# A helical minibinder on a Deferribacterales PAS domain

The binder covered a broad face of its target, a PAS domain-containing protein from Deferribacterales: a sheet with exposed hydrophobic side chains, bordered by a short N-terminal helix and a hairpin loop. The starting design had 88 residues in four helices. Nothing here was measured, so every structure and every effect on binding is a prediction.

Target sequence: MIGIGFDKLDELTDGVFYVDNKRRILFWNRGAEEITGYLKSECVGKMCFDDLLRHADHCGKELCRTDCPMQKTLKDGKPRELDAFLLNKRGERLPCTVSIKPLYDSTGAIRGATENFSLR

Starting binder: GEEFEKFFEENPELYKEGSKIFKEKGINLSEDELFLLISILINFYDILKEKGFDIDFEEFAEAIAEEVPDNPDGVFDAIYEYLERLKQ

Here is the predicted structure of the unmutated complex.
């Protein structure tokens, strides 16, 4: 039987999370837990650029503070796709493909962004 | 902007379906909050389709709407709490 719902999101091997305009993590799926080693309870409510979480692409402290692809999408609304390295909870660098998309309200204002990432 | 118009033009029927489902469940959100929630669901739906799941959006949205409090996607609670703080 084909299941529909959050169980299917947790069957993904991809990591999926959502941030608000300040890059606060509001959602963290099972795939993100398995790839990074961080549980949802450790991530929701934290900023995605916080050293505690240690998500990184190849441009420095996990996500660049000024040129971070997530922050750029939050500012200009343009989707982005890139290759990056993710530091997992064990300190291992994992090569990932990252896709970032903006989220809008009905007025066209950007209210956040989603990111999905997968191991290469 | 132009990216918003592309998003809406690609998803008008999904937005209508999602809106109907959440309103029927008595989820009392503003139109802005509801649109944001549905846009998140559409993104998750697109990811599932890209990964080969054969899913119907209406069934997906209904399952999401019914998974409180066992919802593994704390996004609903976090979005609601966040939006309530924005109103203050």
């Amino acid at each position: 039987m084909i299941g529909i719902g959050f169980d299917k999101l947790d069957e993904l091997t991809d990591g999926v999370f959502y941030v608000d305009n300040k890059r606060r993590i509001l959602f963290w799926n099972r795939g993100a837990e398995e790839i990074t080693g961080y549980l949802k309870s450790e991530c929701v409510g934290k900023m995605c650029f916080d050293d505690l979480l240690r998500h990184a692409d190849h441009c420095g402290k996990e996500l660049c503070r000024t040129d971070c692809p997530m922050q750029k999408t939050l500012k200009d609304g343009k989707p982005r796709e890139l290759d990056a390295f993710l530091l997992n909870k064990r300190g291992e660098r994992l090569p990932c493909t990252v896709s970032i998309k903006p989220l809008y309200d009905s007025t066209g204002a950007i209210r956040g962004a989603t990111e999905n990432f997968s191991l290469r | 902007g132009e990216e918003f118009e592309k998003f809406f033009e690609e998803n008008p029927e999904l937005y209508k379906e999602g809106s109907k489902i959440f309103k029927e469940k008595g989820i009392n959100l503003s139109e802005d909050e509801l649109f944001l929630l549905i846009s998140i669901l559409i993104n998750f739906y697109d990811i599932l389709k890209e990964k080969g799941f054969d899913i119907d959006f209406e069934e997906f949205a209904e399952a999401i709407a019914e998974e409180v409090p066992d919802n593994p996607d704390g996004v609903f609670d976090a979005i609601y709490e966040y939006l309530e703080r924005l109103k203050q």

A script chose the swaps, all in the binder, and applied each set to the current lead, the best design up to that point.

## The target's N-terminal helix and sheet

Step 1 was p.Phe53Ile/p.Ala78Gln. Phe53, in a binder loop, lay against the target's Lys8, Glu11 and Leu12, while Ala78 in helix 4 touched its Leu26. Predicted binding improved, and this became the current lead. Ile53 kept the target's Lys8 and Leu12, and Gln78 found no consistent partner. An aliphatic side chain apparently sufficed beside the target helix, but the contacts did not explain the gain.

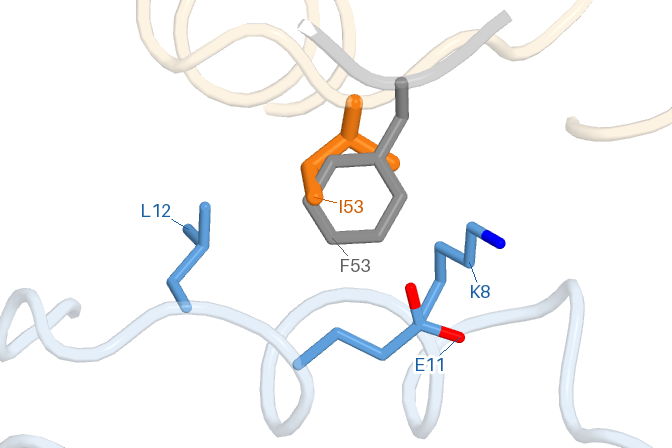
The binder's p.Phe53Ile by target Lys8, Glu11 and Leu12, with the old side chain gray, the new one orange and target residues blue. Each close-up shows one of several predicted models, with close polar atoms joined by dashes; a bond that most other predictions lack is treated as absent in the text.

Step 2 combined p.Ile40Leu/p.Phe44Leu/p.Val75Pro. In helix 2, Ile40 rested on the target's Tyr18 and Leu103, and Phe44 spanned its Phe6, Leu9, Val16, Phe27 and Thr114. Val75, in a loop, had no regular target contact. The modelled interaction got stronger, and all three were kept. Leu40 held the same partners, Leu44 met the target's Phe6, Leu9 and Tyr18, and Pro75 stayed clear. Binder Asp46 gained a salt bridge to target Lys101, and binder Glu67 a hydrogen bond to the target's Gly5 backbone. Trimming the ring may have let helix 2 settle better, though no swap was isolated.

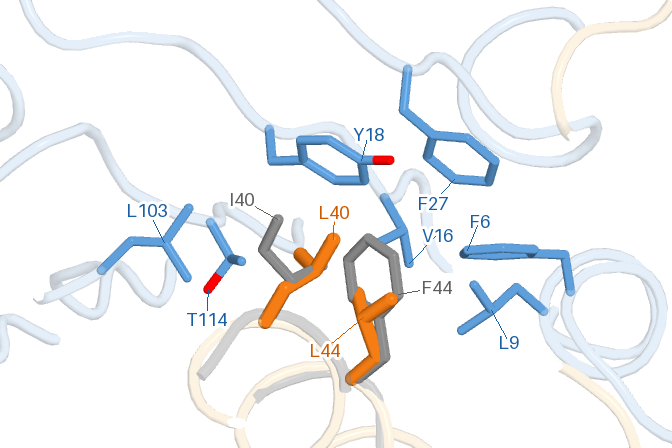
The binder's p.Phe44Leu and p.Ile40Leu among target Phe6, Leu9, Val16, Tyr18, Phe27, Leu103 and Thr114.

## The hairpin and the flanks of the sheet

Step 3 tried p.Asp32Asn, at a helix 2 residue that hydrogen-bonded to the target's Ser106. Predicted binding was unchanged, so the current lead stayed. Asn32 kept that bond, added one to the Ser106 backbone and touched the target's Asp105. Removing a negative charge beside an aspartate is chemically reasonable, but exposed polar groups compete with water, which may have limited the benefit.

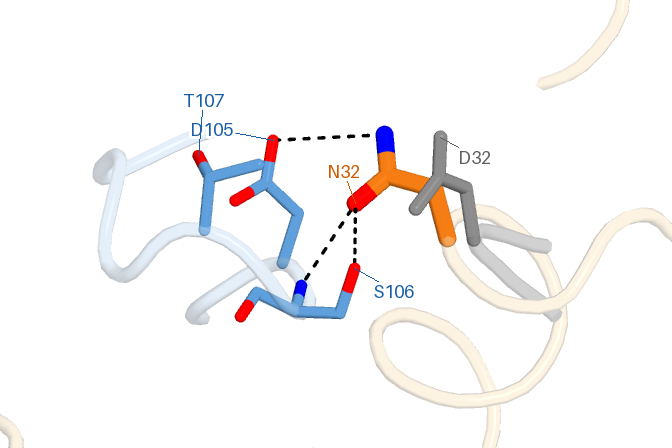
The binder's p.Asp32Asn beside target Asp105, Ser106 and Thr107.

Step 4 introduced p.Phe4Leu/p.Ile47Val/p.Ile64Val. Phe4 in helix 1 leaned on the target's Tyr104 and Gly108, Ile47 in helix 2 on its Val16 and Asn116, and Ile64 in helix 3 on its Gly5 and Phe6. Computed binding went down, and the set was dropped. Leu4 and Val64 retained their partners, but Val47 no longer reached target Val16. Each swap shrank a hydrophobic side chain, so looser packing was a likely cause.

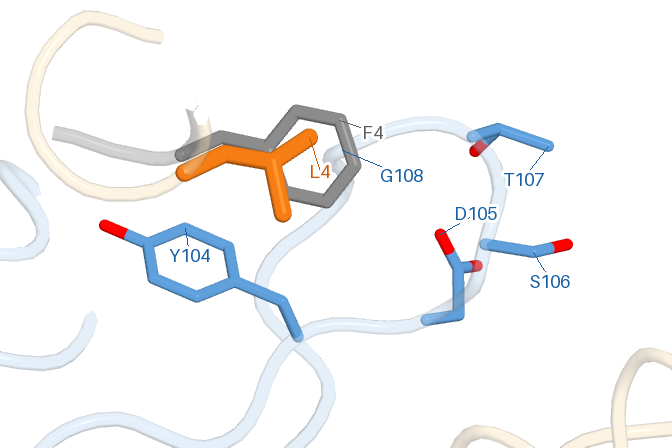
The binder's p.Phe4Leu next to target residues Tyr104 through Gly108.

Step 5 paired p.Ala63Ser/p.Tyr82Leu. Ala63 in helix 3 touched the target's Ile4, and Tyr82 in helix 4 only grazed its Leu26. The pair was predicted to boost binding and was carried forward. Ser63 hydrogen-bonded to the target's Gly5 backbone, while binder Glu67 lost its bond there. Leu82 nestled against target Tyr18 and Leu26, and the binder's Leu40 and Leu41 picked up target Phe6. Leucine plausibly fitted this hydrophobic patch better than tyrosine, although the two swaps were not separated.

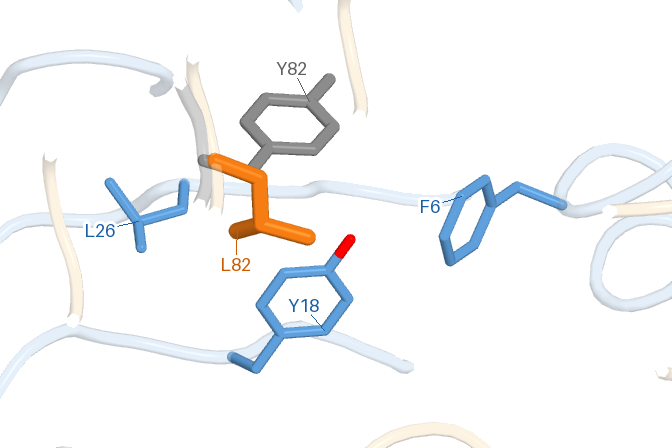
The binder's p.Tyr82Leu with target Phe6, Tyr18 and Leu26.

Step 6 altered helix 2 with p.Ser39Tyr/p.Ile47Val/p.Lys51Arg. Ser39 hydrogen-bonded to the target's Tyr104 backbone, Ile47 covered its Val16 and Asn116, and Lys51 touched its Leu12 and salt-bridged to its Asp14. Predicted binding was sharply reduced, and the current lead stood. Tyr39 lay against target Leu103 and Tyr104 without the hydrogen bond, Val47 met only target Leu12, and Arg51 preserved the salt bridge. The binder's Leu40 and Leu41 also lost target Phe6. A bulky ring in place of serine may have pried the helix away, with the shorter valine perhaps adding to the loss.

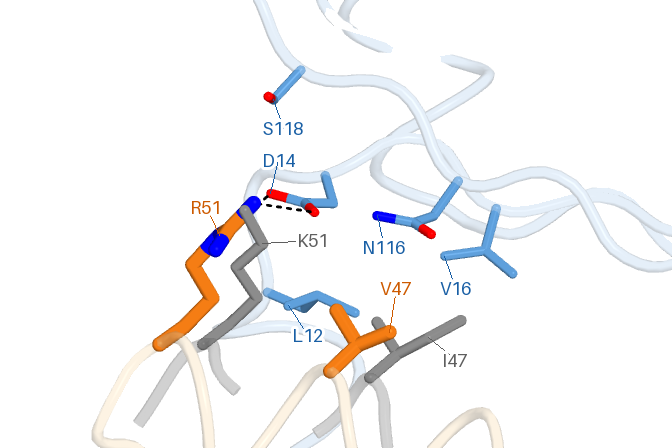
The binder's p.Lys51Arg and p.Ile47Val near target Leu12, Asp14, Val16, Asn116 and Ser118.

Step 7 applied p.Asp32Asn to the newer lead, where Asp32 still bonded to the target's Ser106. Computed binding held level, and the swap was left out. Asn32 again touched target Asp105 and added the Ser106 backbone bond, suggesting that this polar rim accepted either residue.

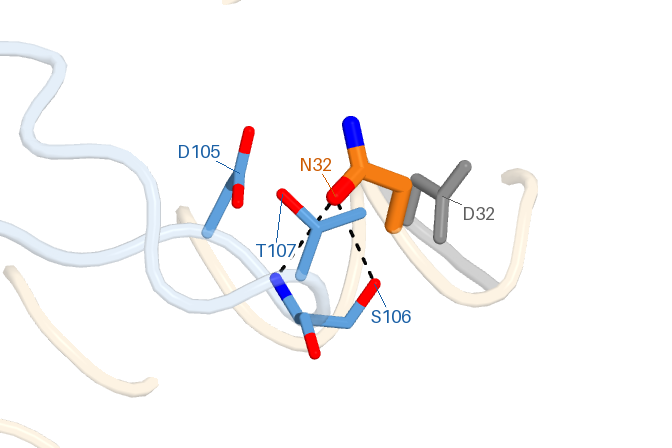
The binder's p.Asp32Asn at the target loop of Asp105, Ser106 and Thr107.

## Helix 4 and the rim of the interface

Step 8 was p.Leu37Ala/p.Leu86Val. Leu37 in helix 2 had no consistent target partner, while Leu86, near the end of helix 4, touched the target's Asp20 and Leu26. By the model, this variant was less likely to bind, and it was discarded. Val86 met target Arg111 instead, Ala37 made no steady contact, and the binder's Leu41 and Leu44 lost target Phe6 and Tyr18, respectively. Leu37 may have supported the binder's own fold, but the pairing left the cause open.

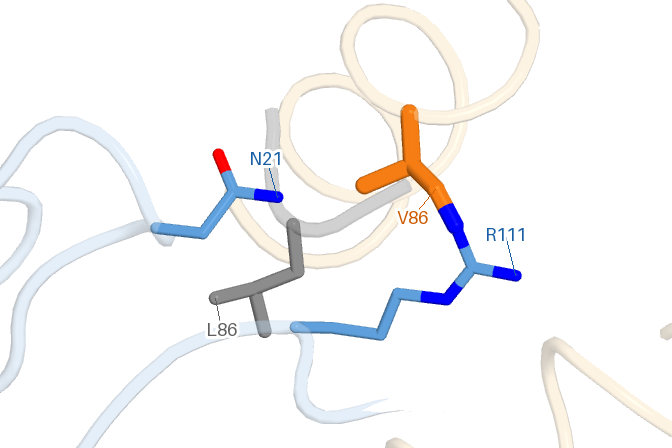
The binder's p.Leu86Val with target Asn21 and Arg111, the old binder overlaid on the new pose.

Step 9 brought p.Tyr15Ile/p.Asp32Asn/p.Glu84Lys. Neither Tyr15 in helix 1 nor Glu84 in helix 4 regularly touched the target, and Asp32 bonded to its Ser106. Computed binding went up, making this the current lead. Asn32 made the same contacts as before, while Ile15 and Lys84 remained off the interface. Elsewhere, binder Leu36 gained target Leu103 and binder Gln78 gained target Leu26. Since Asn32 alone had made no difference, the other swaps probably contributed indirectly, perhaps through the binder's fold or overall charge.

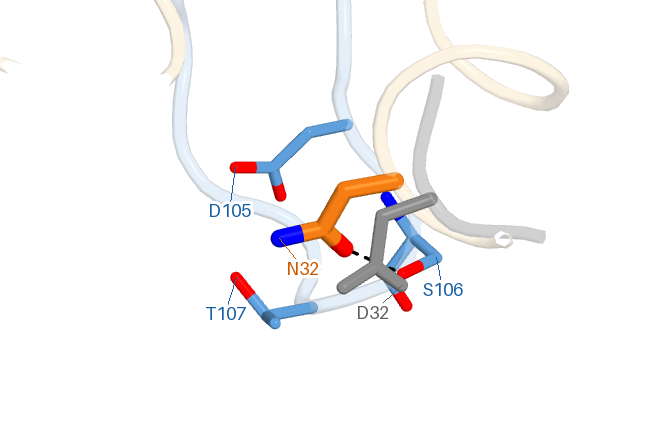
The binder's p.Asp32Asn facing target Asp105, Ser106 and Thr107.

Step 10 made p.Glu3Gln/p.Leu36Thr/p.Glu81Asp. Glu3 sat against the target's Gly77 and Lys78, Leu36 against its Leu103 and Arg111, and Glu81 brushed its Leu26. The modelled interaction was about as strong as before, and none was kept. Gln3 retained its partners, Thr36 only skimmed target Tyr104, Asp105 and Arg111, and Asp81 fell out of contact. These positions seemed tolerant, though contacts regained by the binder's Leu41, Leu44 and Arg85 could have offset a loss.

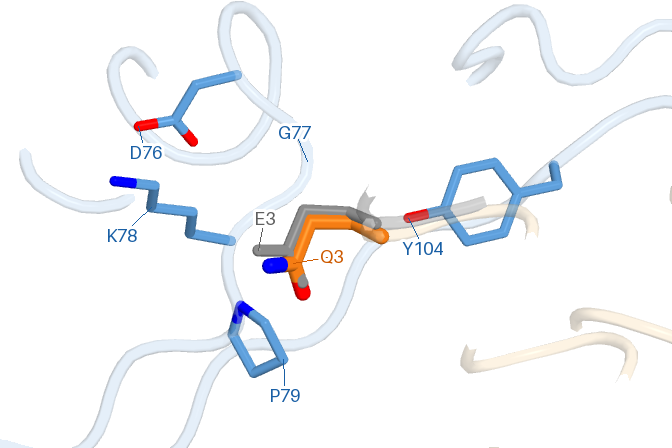
The binder's p.Glu3Gln near target Asp76, Gly77, Lys78, Pro79 and Tyr104.

Step 11 tested p.Leu86Ser alone. In this lead, Leu86 touched the target's Asp105 and Arg111. Predicted binding did not shift appreciably, so leucine stayed. Ser86 had no steady partner, which implied that the leucine's contacts at this charged edge added little.

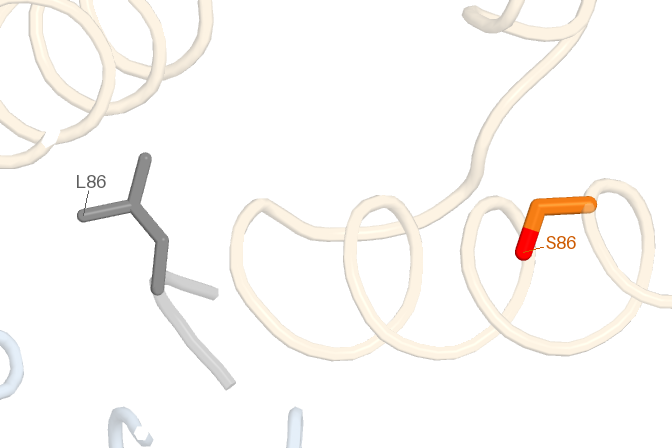
The binder's p.Leu86Ser, with the old binder overlaid on the new pose and no target residue near enough to draw.

Step 12 was the single swap p.Arg85Thr. Arg85 formed a salt bridge with the target's Asp20 but also sat near its like-charged Arg24. The design became more likely to bind, by the model, and took over as the current lead. Thr85 lay against target Arg111 and hydrogen-bonded to it through its own backbone. Binder Phe76 gained target Leu26 and Val44, and binder Glu67 bonded to the target's Phe6 backbone. Relief from charge repulsion and a better-seated helix end may have outweighed the lost salt bridge.

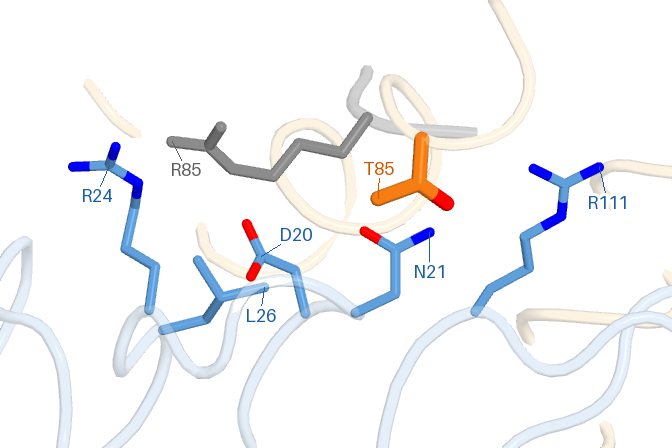
The binder's p.Arg85Thr amid target Asp20, Asn21, Arg24, Leu26 and Arg111.

## The binder's loops and nearby helices

Step 13 combined p.Ser63Ala/p.Phe76Tyr. Ser63 touched the target's Ile4 and bonded to its Gly5 backbone, while the loop residue Phe76 covered its Leu26 and Val44. Computed binding stayed about level, and the current lead was retained. Ala63 kept only target Ile4, and Tyr76 kept target Val44 while hydrogen-bonding to the Leu26 backbone. The lost and gained bonds may have cancelled, or neither mattered much.

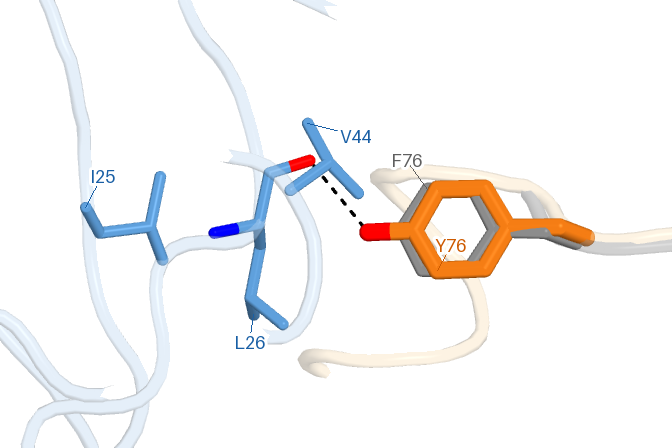
The binder's p.Phe76Tyr by target Ile25, Leu26 and Val44.

Step 14 tried p.Phe35Met/p.Phe76Tyr. Phe35 in helix 2 lay along the target's Tyr104, Asp105 and Ser106, and Phe76 on its Leu26 and Val44. Predicted binding was essentially unchanged, and neither swap was adopted. Met35 lost target Tyr104 but kept the other two, Tyr76 repeated its backbone bond, and binder Glu50 lost a salt bridge to target Lys101. A flexible hydrophobic chain apparently could stand in for the ring along the hairpin.

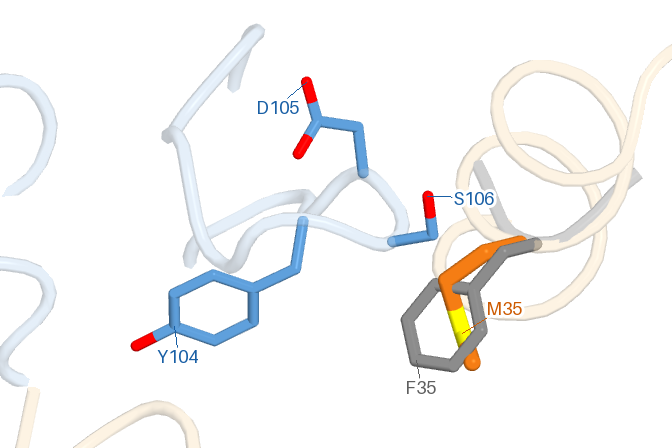
The binder's p.Phe35Met against target Tyr104, Asp105 and Ser106.

Step 15 joined p.Phe76Tyr/p.Leu86Val, replacing the ring on the target's Leu26 and Val44 and the leucine on its Asp105 and Arg111. The modelled interaction was neither clearly stronger nor weaker, so the current lead remained. Tyr76 behaved as before, and Val86 only brushed the leucine's partners. Both positions looked permissive, which pointed toward p.Leu37Ala in step 8, although that was a different lead.

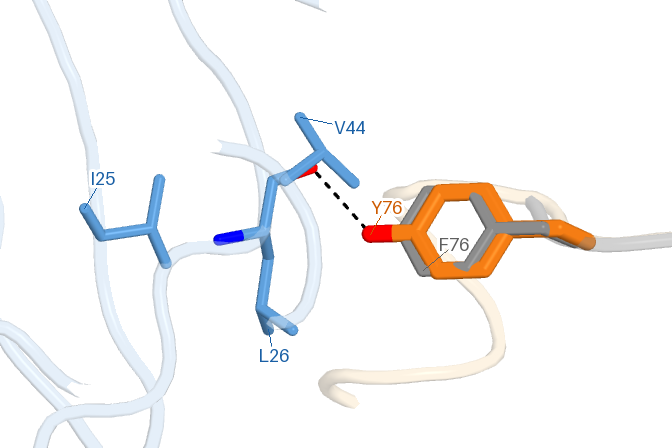
The binder's p.Phe76Tyr alongside target Ile25, Leu26 and Val44.

Step 16 was p.Ile53Val/p.Leu86Gln. Ile53 rested on the target's Lys8, Glu11 and Leu12, and Leu86 on its Asp105 and Arg111. The pair was predicted to diminish binding and was set aside. Val53 made only glancing contact with its partners, while Gln86 hydrogen-bonded to target Arg111. The binder's Glu50 salt bridge and Glu67 backbone bond to the target also disappeared. Because position 86 had tolerated serine and valine, the shortened side chain at 53 was the likelier cause.

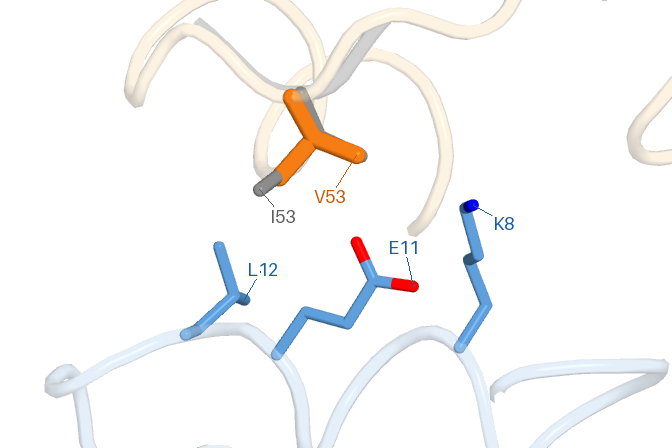
The binder's p.Ile53Val near target Lys8, Glu11 and Leu12.

## What this target wants

The best design came from step 12 and carried the swaps from steps 1, 2, 5, 9 and 12. Its predicted binding was greatly improved over the start, and its interface was modelled with confidence.

Final binder: GEEFEKFFEENPELIKEGSKIFKEKGINLSENELFLLISLLINLYDILKEKGIDIDFEEFAESIAEEVPDNPDGPFDQIYELLKTLKQ

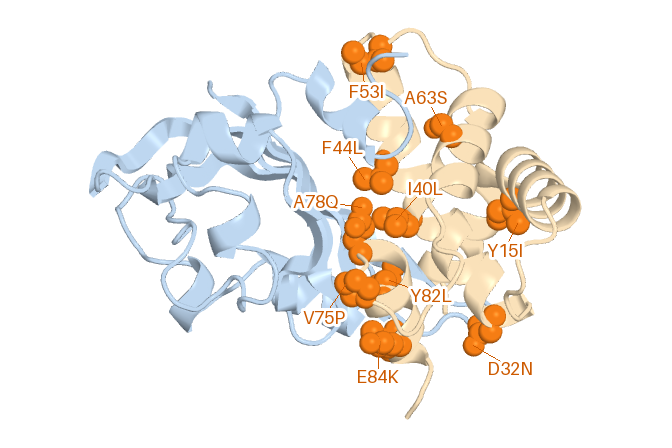
The whole final complex, with the target pale blue, the binder pale orange and side chains that differ from the start as orange spheres.

The predictions favored a hydrophobic center, with binder Leu40, Leu44 and Leu82 covering the target's Phe6, Leu9, Tyr18, Leu26 and Leu103. Around it, they favored isoleucine at binder position 47 on target Val16, at 53 along the target's helix and at 64 on target Phe6, plus Phe4 against target Tyr104. Most of these preferences were inferred from grouped swaps.

Among polar residues, the favored design kept a small Ser39 bonded to the target's Tyr104 backbone, binder Lys51 facing target Asp14, and binder Asp46 and Glu50 facing target Lys101. The only gain traced to a single swap was a short, neutral threonine at binder position 85, near the target's arginines. Binder positions 32, 76 and 86 appeared tolerant, and extra hydrogen bonds there brought no clear predicted benefit by themselves.

The predictions argued against designs that shortened the interface isoleucines to valine, put a bulky ring at binder position 39, placed arginine at 85, or trimmed binder Leu37, even though it had no steady contact with the target.